Designing an antibody Fv against ribosomal protein uL23

The site on large ribosomal subunit protein uL23 from Nitratidesulfovibrio vulgaris posed a mixed chemical problem. Aromatic and aliphatic side chains lay among charged residues and exposed loop backbone, so a binder had to cover greasy surface without stranding polar groups.

Target sequence: MDYTQILVKPLVSEKATFVKEQAQQVVFFVNPRANKIEIKKAVEAAFKVKVTDVNVITKKPSDKVRQGRVVGRISGCKKAYVTLAPGEKIEFFEGV

Starting Fv: VH: QVQLQQSGAEVKKPGSSVKVSCKASGGNFRGSAISWVRQAPGQGLEWMGGITVVLRYTNYAQKFQGRVTITADESTSTAYMELSSLRSEDTAVYYCAQADFTAYVFYYWGKGTLVTVSS VL: SYVLTQPPSASGTPGQRVAISCSGSNSDDDILGYHWYQQLPGAAPKLLIYSNNKRASGVPDRFSGSNSGTSASLAISRLQSEDEADYYCAAFHEDSDETVFGGGTKVTVL

All structures and binding outcomes here were computed, and none was checked by experiment. Numbering is sequential along each chain rather than by an antibody scheme. Binder residues are marked heavy or light, and all others are the target's. Each variant was built on, and compared with, the best design so far, the incumbent.

1. The binder was altered by heavy Val54Pro, Phe101Ser and Tyr107Phe with light Leu32Thr, and its predicted grip loosened greatly. No reliable pose emerged. Heavy Phe101 had nestled among target Pro10, Phe28, Phe47 and Phe92, and the heavy Val54 backbone had hydrogen-bonded to Tyr3. Serine would leave that pocket unfilled and proline might distort the loop, but neither was isolated.

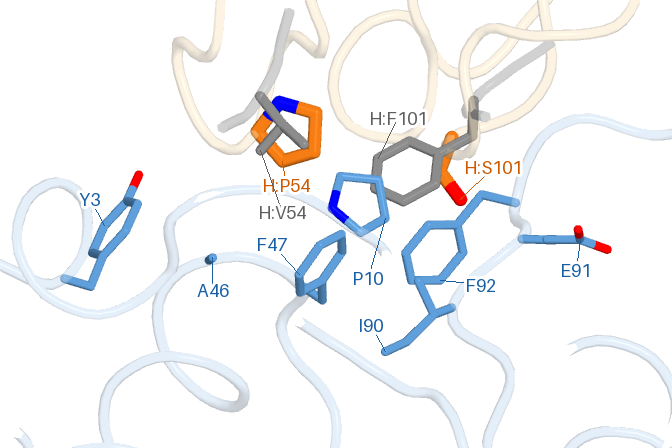
Heavy Phe101Ser and Val54Pro near target Tyr3, Pro10, Phe47 and Phe92, with old side chains gray, new ones orange and target residues blue. Only one of the repeated predictions is pictured each time, with dashes for its possible hydrogen bonds; the text goes by what most predictions agree on, which may be fewer bonds.

2. The modelled interaction between the target and the light Tyr34Phe variant was essentially unaffected. With or without its hydroxyl, this CDR-L1 ring made no lasting contact with the target.

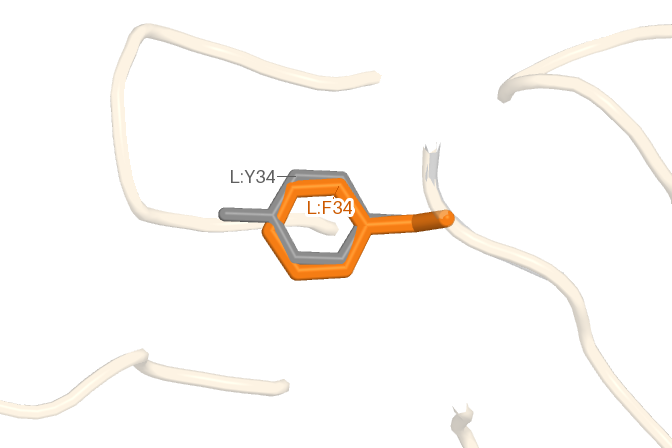
Light Tyr34Phe, with the old binder laid onto the new pose and no target residue close enough to draw.

3. With heavy Asn28Gly, Ala99Pro and Asp100Glu plus light Glu94Lys, predicted binding deteriorated sharply, and the pose became uncertain. Heavy Asn28 had hydrogen-bonded to the target Glu91 backbone and leaned on Phe93, while the other three only grazed the target. Losing that amide or stiffening CDR-H3 with proline could have contributed.

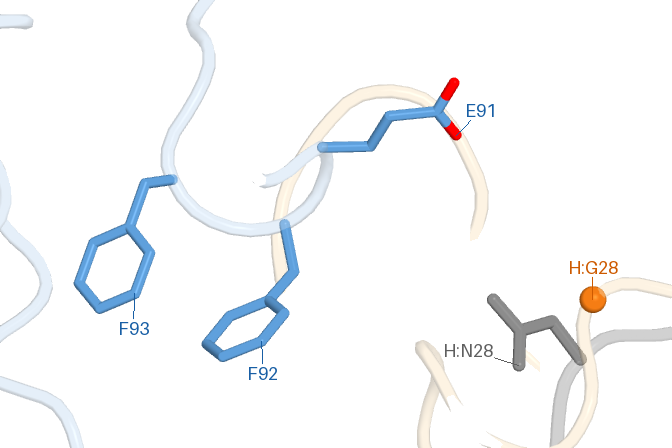
Heavy Asn28Gly beside target Glu91, Phe92 and Phe93.

4. Heavy Asn28Tyr, Leu55Val, Tyr57Glu and Tyr104Ile together severely impaired computed binding, leaving no trustworthy pose. In CDR-H2, heavy Leu55 had covered target Leu7, Lys9 and Phe28, and heavy Tyr57 had covered Val8 and Lys9. Shrinking both probably removed useful nonpolar surface, though the other substitutions may share the blame.

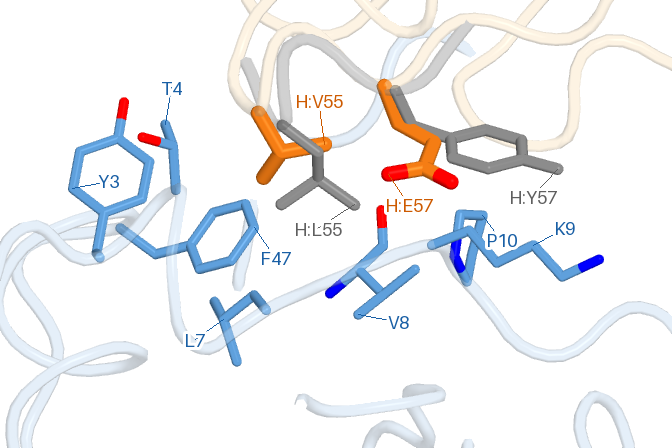
Heavy Leu55Val and Tyr57Glu, laid onto the earlier pose, near target Leu7, Val8 and Lys9.

5. Our model suggested that heavy Phe101Val hindered recognition. Valine kept target Phe92 but no longer reached Pro10, Phe28 or Phe47, and backbone hydrogen bonds to Phe93 and Glu94 disappeared elsewhere. Hydrophobicity alone seemed insufficient for a pocket this size.

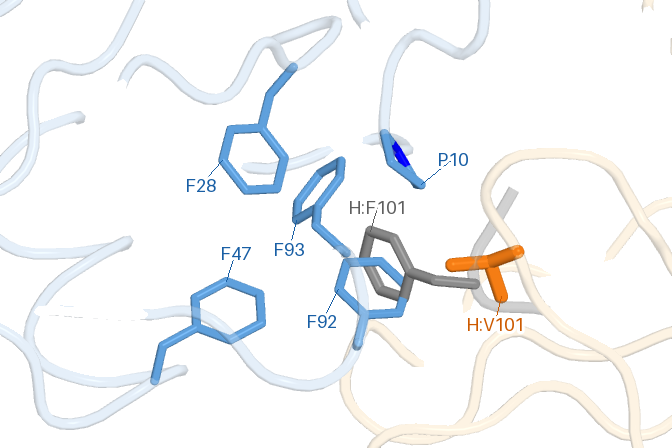
Heavy Phe101Val among target Pro10, Phe28, Phe47 and Phe92.

6. The substitution light Leu32Asn tightened the predicted grip, and this variant became the incumbent. Asparagine lay against target Val12 and Ser13 just as leucine had, so local contacts did not explain the gain. Changes elsewhere might have: heavy Asp100 formed a salt bridge with Lys20, and heavy Val54 and Leu55 reached Ala46 and Tyr3, although some contacts with Phe93 and Val8 were lost.

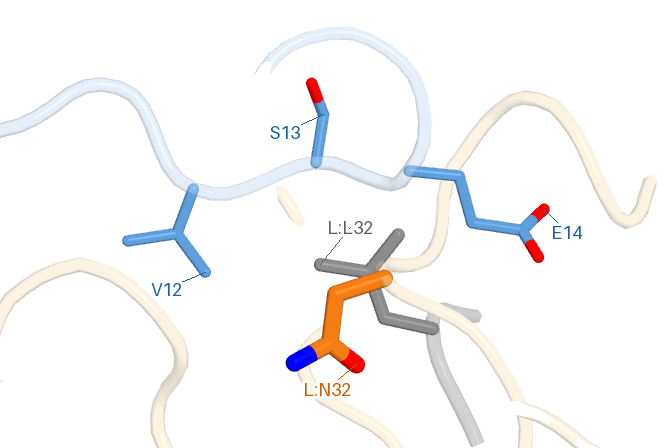
Light Leu32Asn beside target Val12, Ser13 and Glu14.

7. The computed interaction with the heavy Tyr107Asp variant was about the same. Tyrosine had rested on target Phe93, which aspartate only brushed, suggesting that this CDR-H3 ring contributed little in the incumbent.

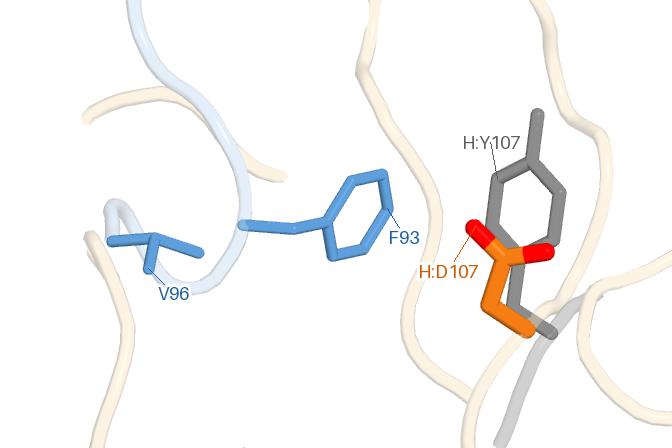
Heavy Tyr107Asp near target Phe93 and Val96.

8. With heavy Arg30His and Tyr57Leu plus light Ile31Arg and Ala56Tyr, predicted binding fell far below the incumbent's. Heavy His30 kept the hydrogen bond to the target Ala46 backbone but lost the one to Tyr3, while heavy Leu57 still met Lys9. Light Arg31 gained a backbone hydrogen bond with Glu14, and light Tyr56 reached Gly95. These additions apparently could not offset the heavy-chain losses, which extended to Pro10, Lys20 and Phe28.

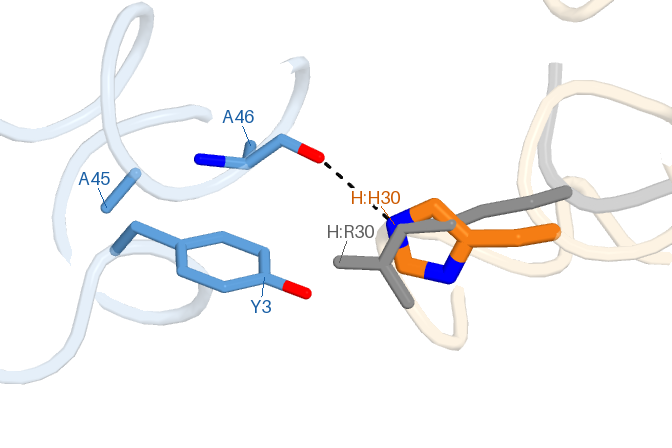
Heavy Arg30His near target Tyr3, Ala45 and Ala46.

9. Light Ser57Trp did not appreciably move predicted binding. Serine had skimmed target Val96 from CDR-L2, and the much larger indole found no steady partner.

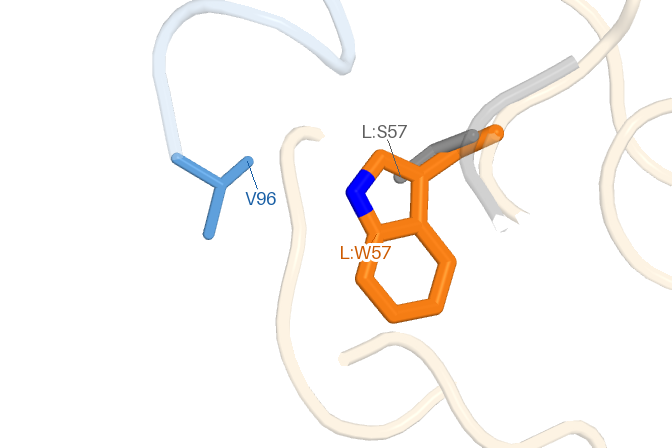
Light Ser57Trp near target Val96.

10. Our model suggested that heavy Thr52Leu had little effect on recognition. Both side chains sat against target Pro10. Heavy Tyr57 gained contact with Val8 and a hydrogen bond to Lys9, while heavy Leu55 lost Phe28, perhaps an even trade.

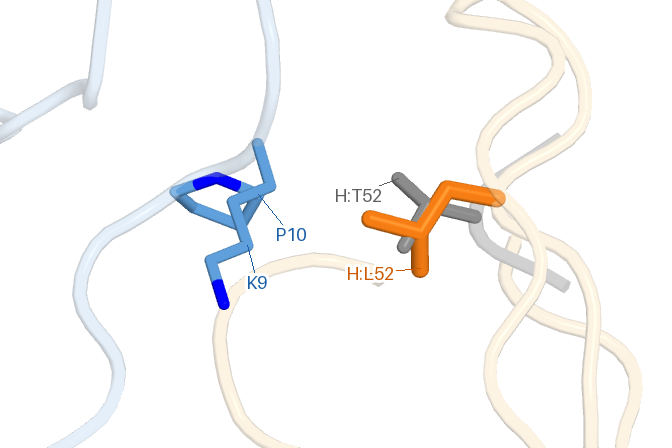
Heavy Thr52Leu beside target Lys9 and Pro10.

11. The binder was altered by light Phe92Leu, and its predicted grip loosened. This CDR-L3 position still touched target Val12, though heavy Val54 lost Ala46. A broad ring may have covered the valine, or supported neighbouring loops, better than leucine did.

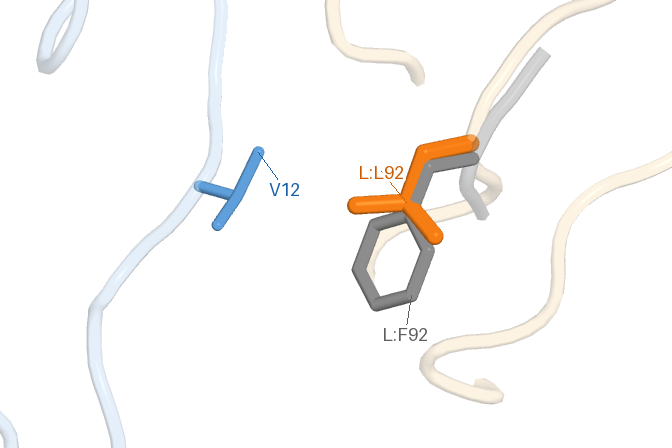
Light Phe92Leu beside target Val12.

12. In the variant carrying heavy Asn28His, Phe101Trp and Tyr104Leu with light Phe92Ile, the modelled interaction suffered. Heavy Trp101 stayed in the pocket but exchanged target Phe47 for Val26, and heavy His28 traded the Glu91 hydrogen bond for contact with Phe92 and Phe93. Heavy Leu104 retained Val12, whereas light Ile92 lost it. The cost could not be assigned to one substitution.

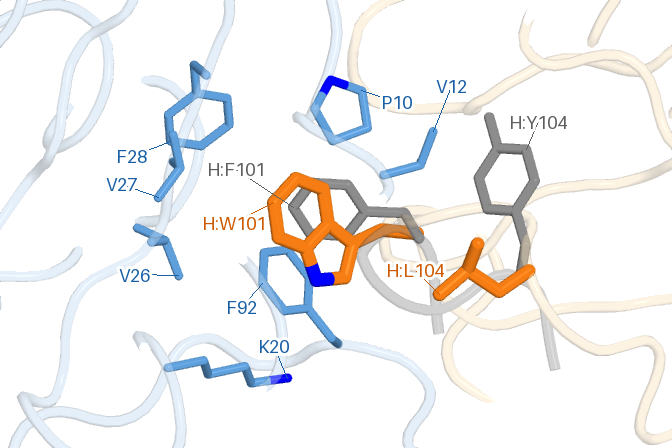
Heavy Phe101Trp and Tyr104Leu among target Pro10, Val12, Val26, Phe28 and Phe92.

13. With light Phe92Val, predicted binding deteriorated versus the incumbent. Contact with target Val12 persisted, so the contacts offered no explanation, but again a smaller aliphatic side chain had failed to replace the ring.

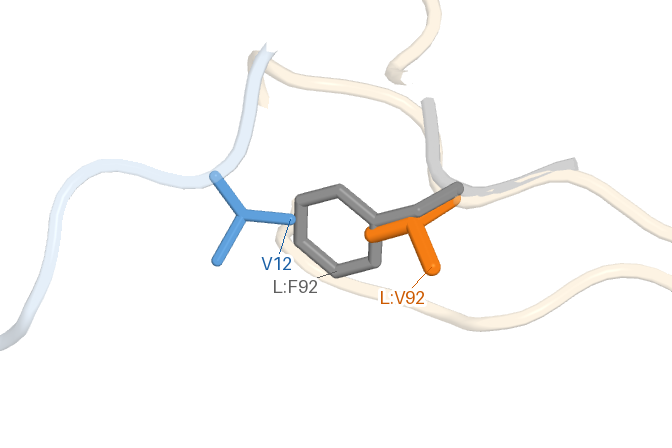
Light Phe92Val beside target Val12.

14. Light Ala56Met left computed binding about where it was. Methionine reached the target's terminal Val96, and several heavy-chain residues picked up Phe92. A contact at a presumably mobile chain end may have been worth little.

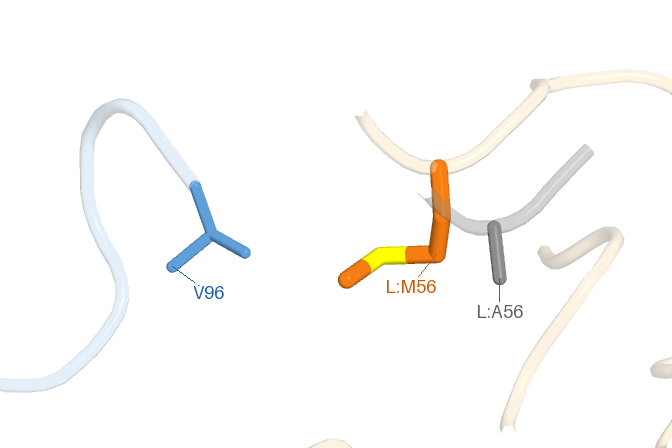
Light Ala56Met near target Val96.

15. Our model suggested that heavy Gly27Ile did not affect recognition. Glycine had made no steady contact, and isoleucine only grazed target Phe92, probably burying too little surface to matter.

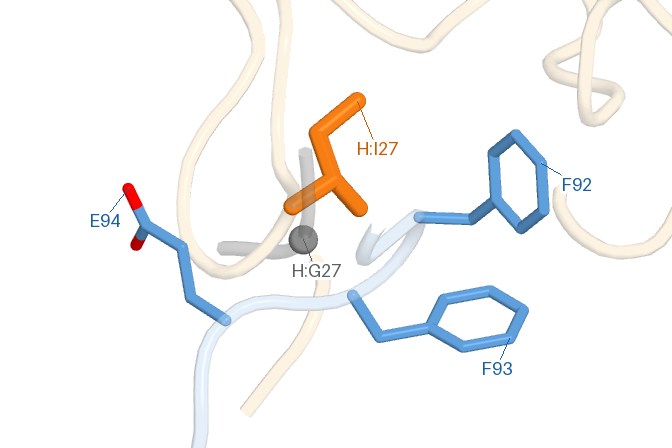
Heavy Gly27Ile near target Phe92, Phe93 and Glu94.

16. The substitution heavy Tyr57Val greatly loosened the predicted grip, and the binder could no longer be placed reliably. Tyrosine had lain against target Lys9. An aromatic face can shelter a lysine's methylene chain, and short, branched valine probably could not.

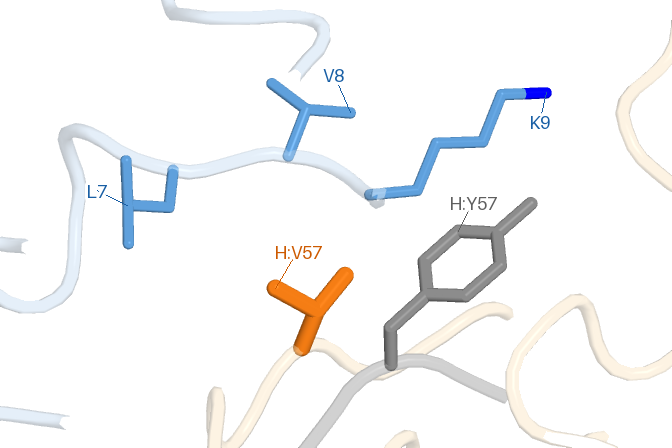
Heavy Tyr57Val near target Leu7, Val8 and Lys9.

17. In the variant carrying heavy Gly31Met and Tyr107Trp with light Asn32Leu and Glu94Leu, the modelled interaction benefited, making it the incumbent. The pose shifted. Where glycine had hardly touched the target, heavy Met31 met Phe47 and Phe92 and made a backbone hydrogen bond with Phe93. Heavy Trp107 extended from Phe93 through Val96. The restored light Leu32 covered Val12 through Glu14, while light Leu94 only brushed Val12. Heavy Phe101 also gained Phe18, and the Lys20 salt bridge disappeared. Broader nonpolar burial plausibly explained the gain, but no substitution was tested alone.

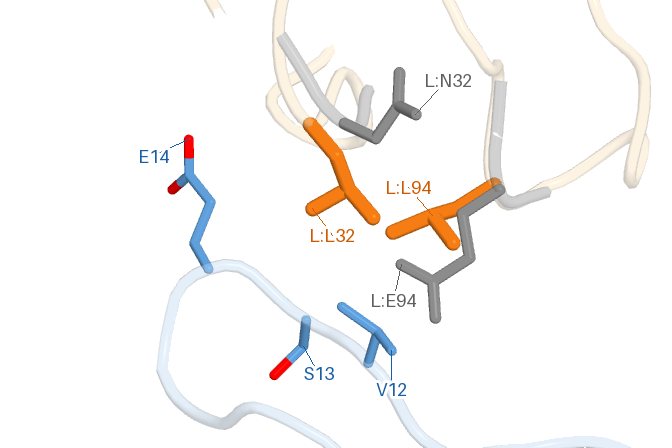
Light Asn32Leu and Glu94Leu near target Val12, Ser13 and Glu14, with the old binder laid onto the new pose.

18. Heavy Leu55Lys severely impaired predicted binding and gave no dependable pose. Leucine had fitted against target Leu7, Lys9 and Phe28. Lysine would bring a positive charge into that greasy patch, beside another lysine, which was the likely cost.

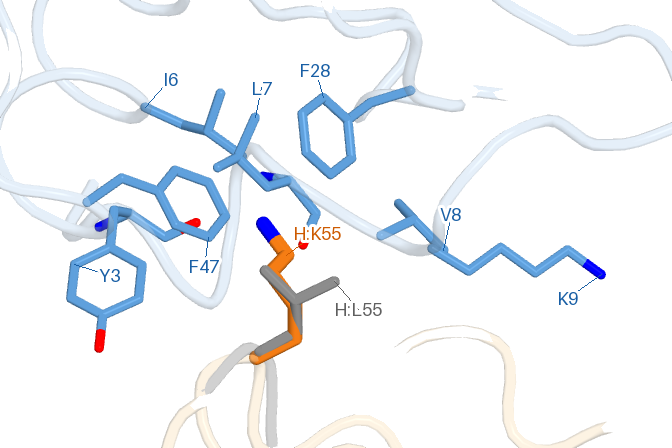
Heavy Leu55Lys, laid onto the earlier pose, near target Leu7, Lys9 and Phe28.

The best design overall was variant 17, with a confidently modelled interface and far better predicted binding than the start. Because light position 32 had reverted to leucine, it differed from the start only by heavy Gly31Met, heavy Tyr107Trp and light Glu94Leu.

Final Fv: VH: QVQLQQSGAEVKKPGSSVKVSCKASGGNFRMSAISWVRQAPGQGLEWMGGITVVLRYTNYAQKFQGRVTITADESTSTAYMELSSLRSEDTAVYYCAQADFTAYVFWYWGKGTLVTVSS VL: SYVLTQPPSASGTPGQRVAISCSGSNSDDDILGYHWYQQLPGAAPKLLIYSNNKRASGVPDRFSGSNSGTSASLAISRLQSEDEADYYCAAFHLDSDETVFGGGTKVTVL

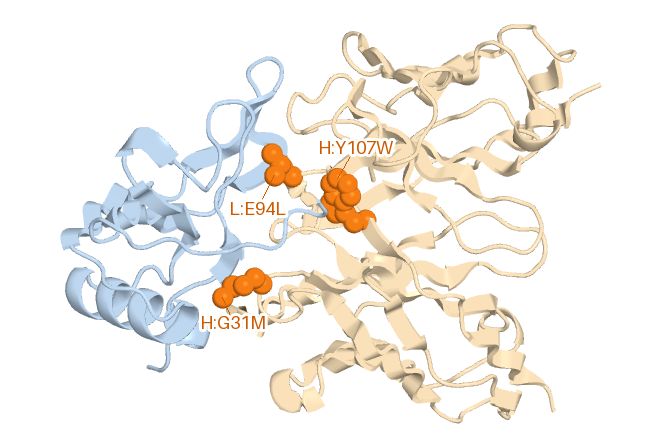
The whole final complex, with the target pale blue, the binder pale orange and side chains that differ from the start as orange spheres.

The predictions favored a hydrophobic centre supplied by the heavy chain: phenylalanine at heavy 101 in the target's aromatic pocket, leucine at heavy 55 against Leu7 and Phe28, and tyrosine at heavy 57 along Lys9. At light 92 they preferred phenylalanine over target Val12. Methionine at heavy 31 and tryptophan at heavy 107 suited the target's C-terminal loop, although they were favored only within a group of substitutions. Light 32 accommodated asparagine or leucine, depending on context. Polar contacts completed the interface, with heavy Asn28, Arg30 and Tyr108 hydrogen-bonding to target backbone and light Asp97 pairing with Lys9.

The predictions argued against shrinking the rings at heavy 57, heavy 101 or light 92, and against a positive charge at heavy 55. Extra bulk at the margins, at heavy 27 or light 56 and 57, brought no predicted benefit.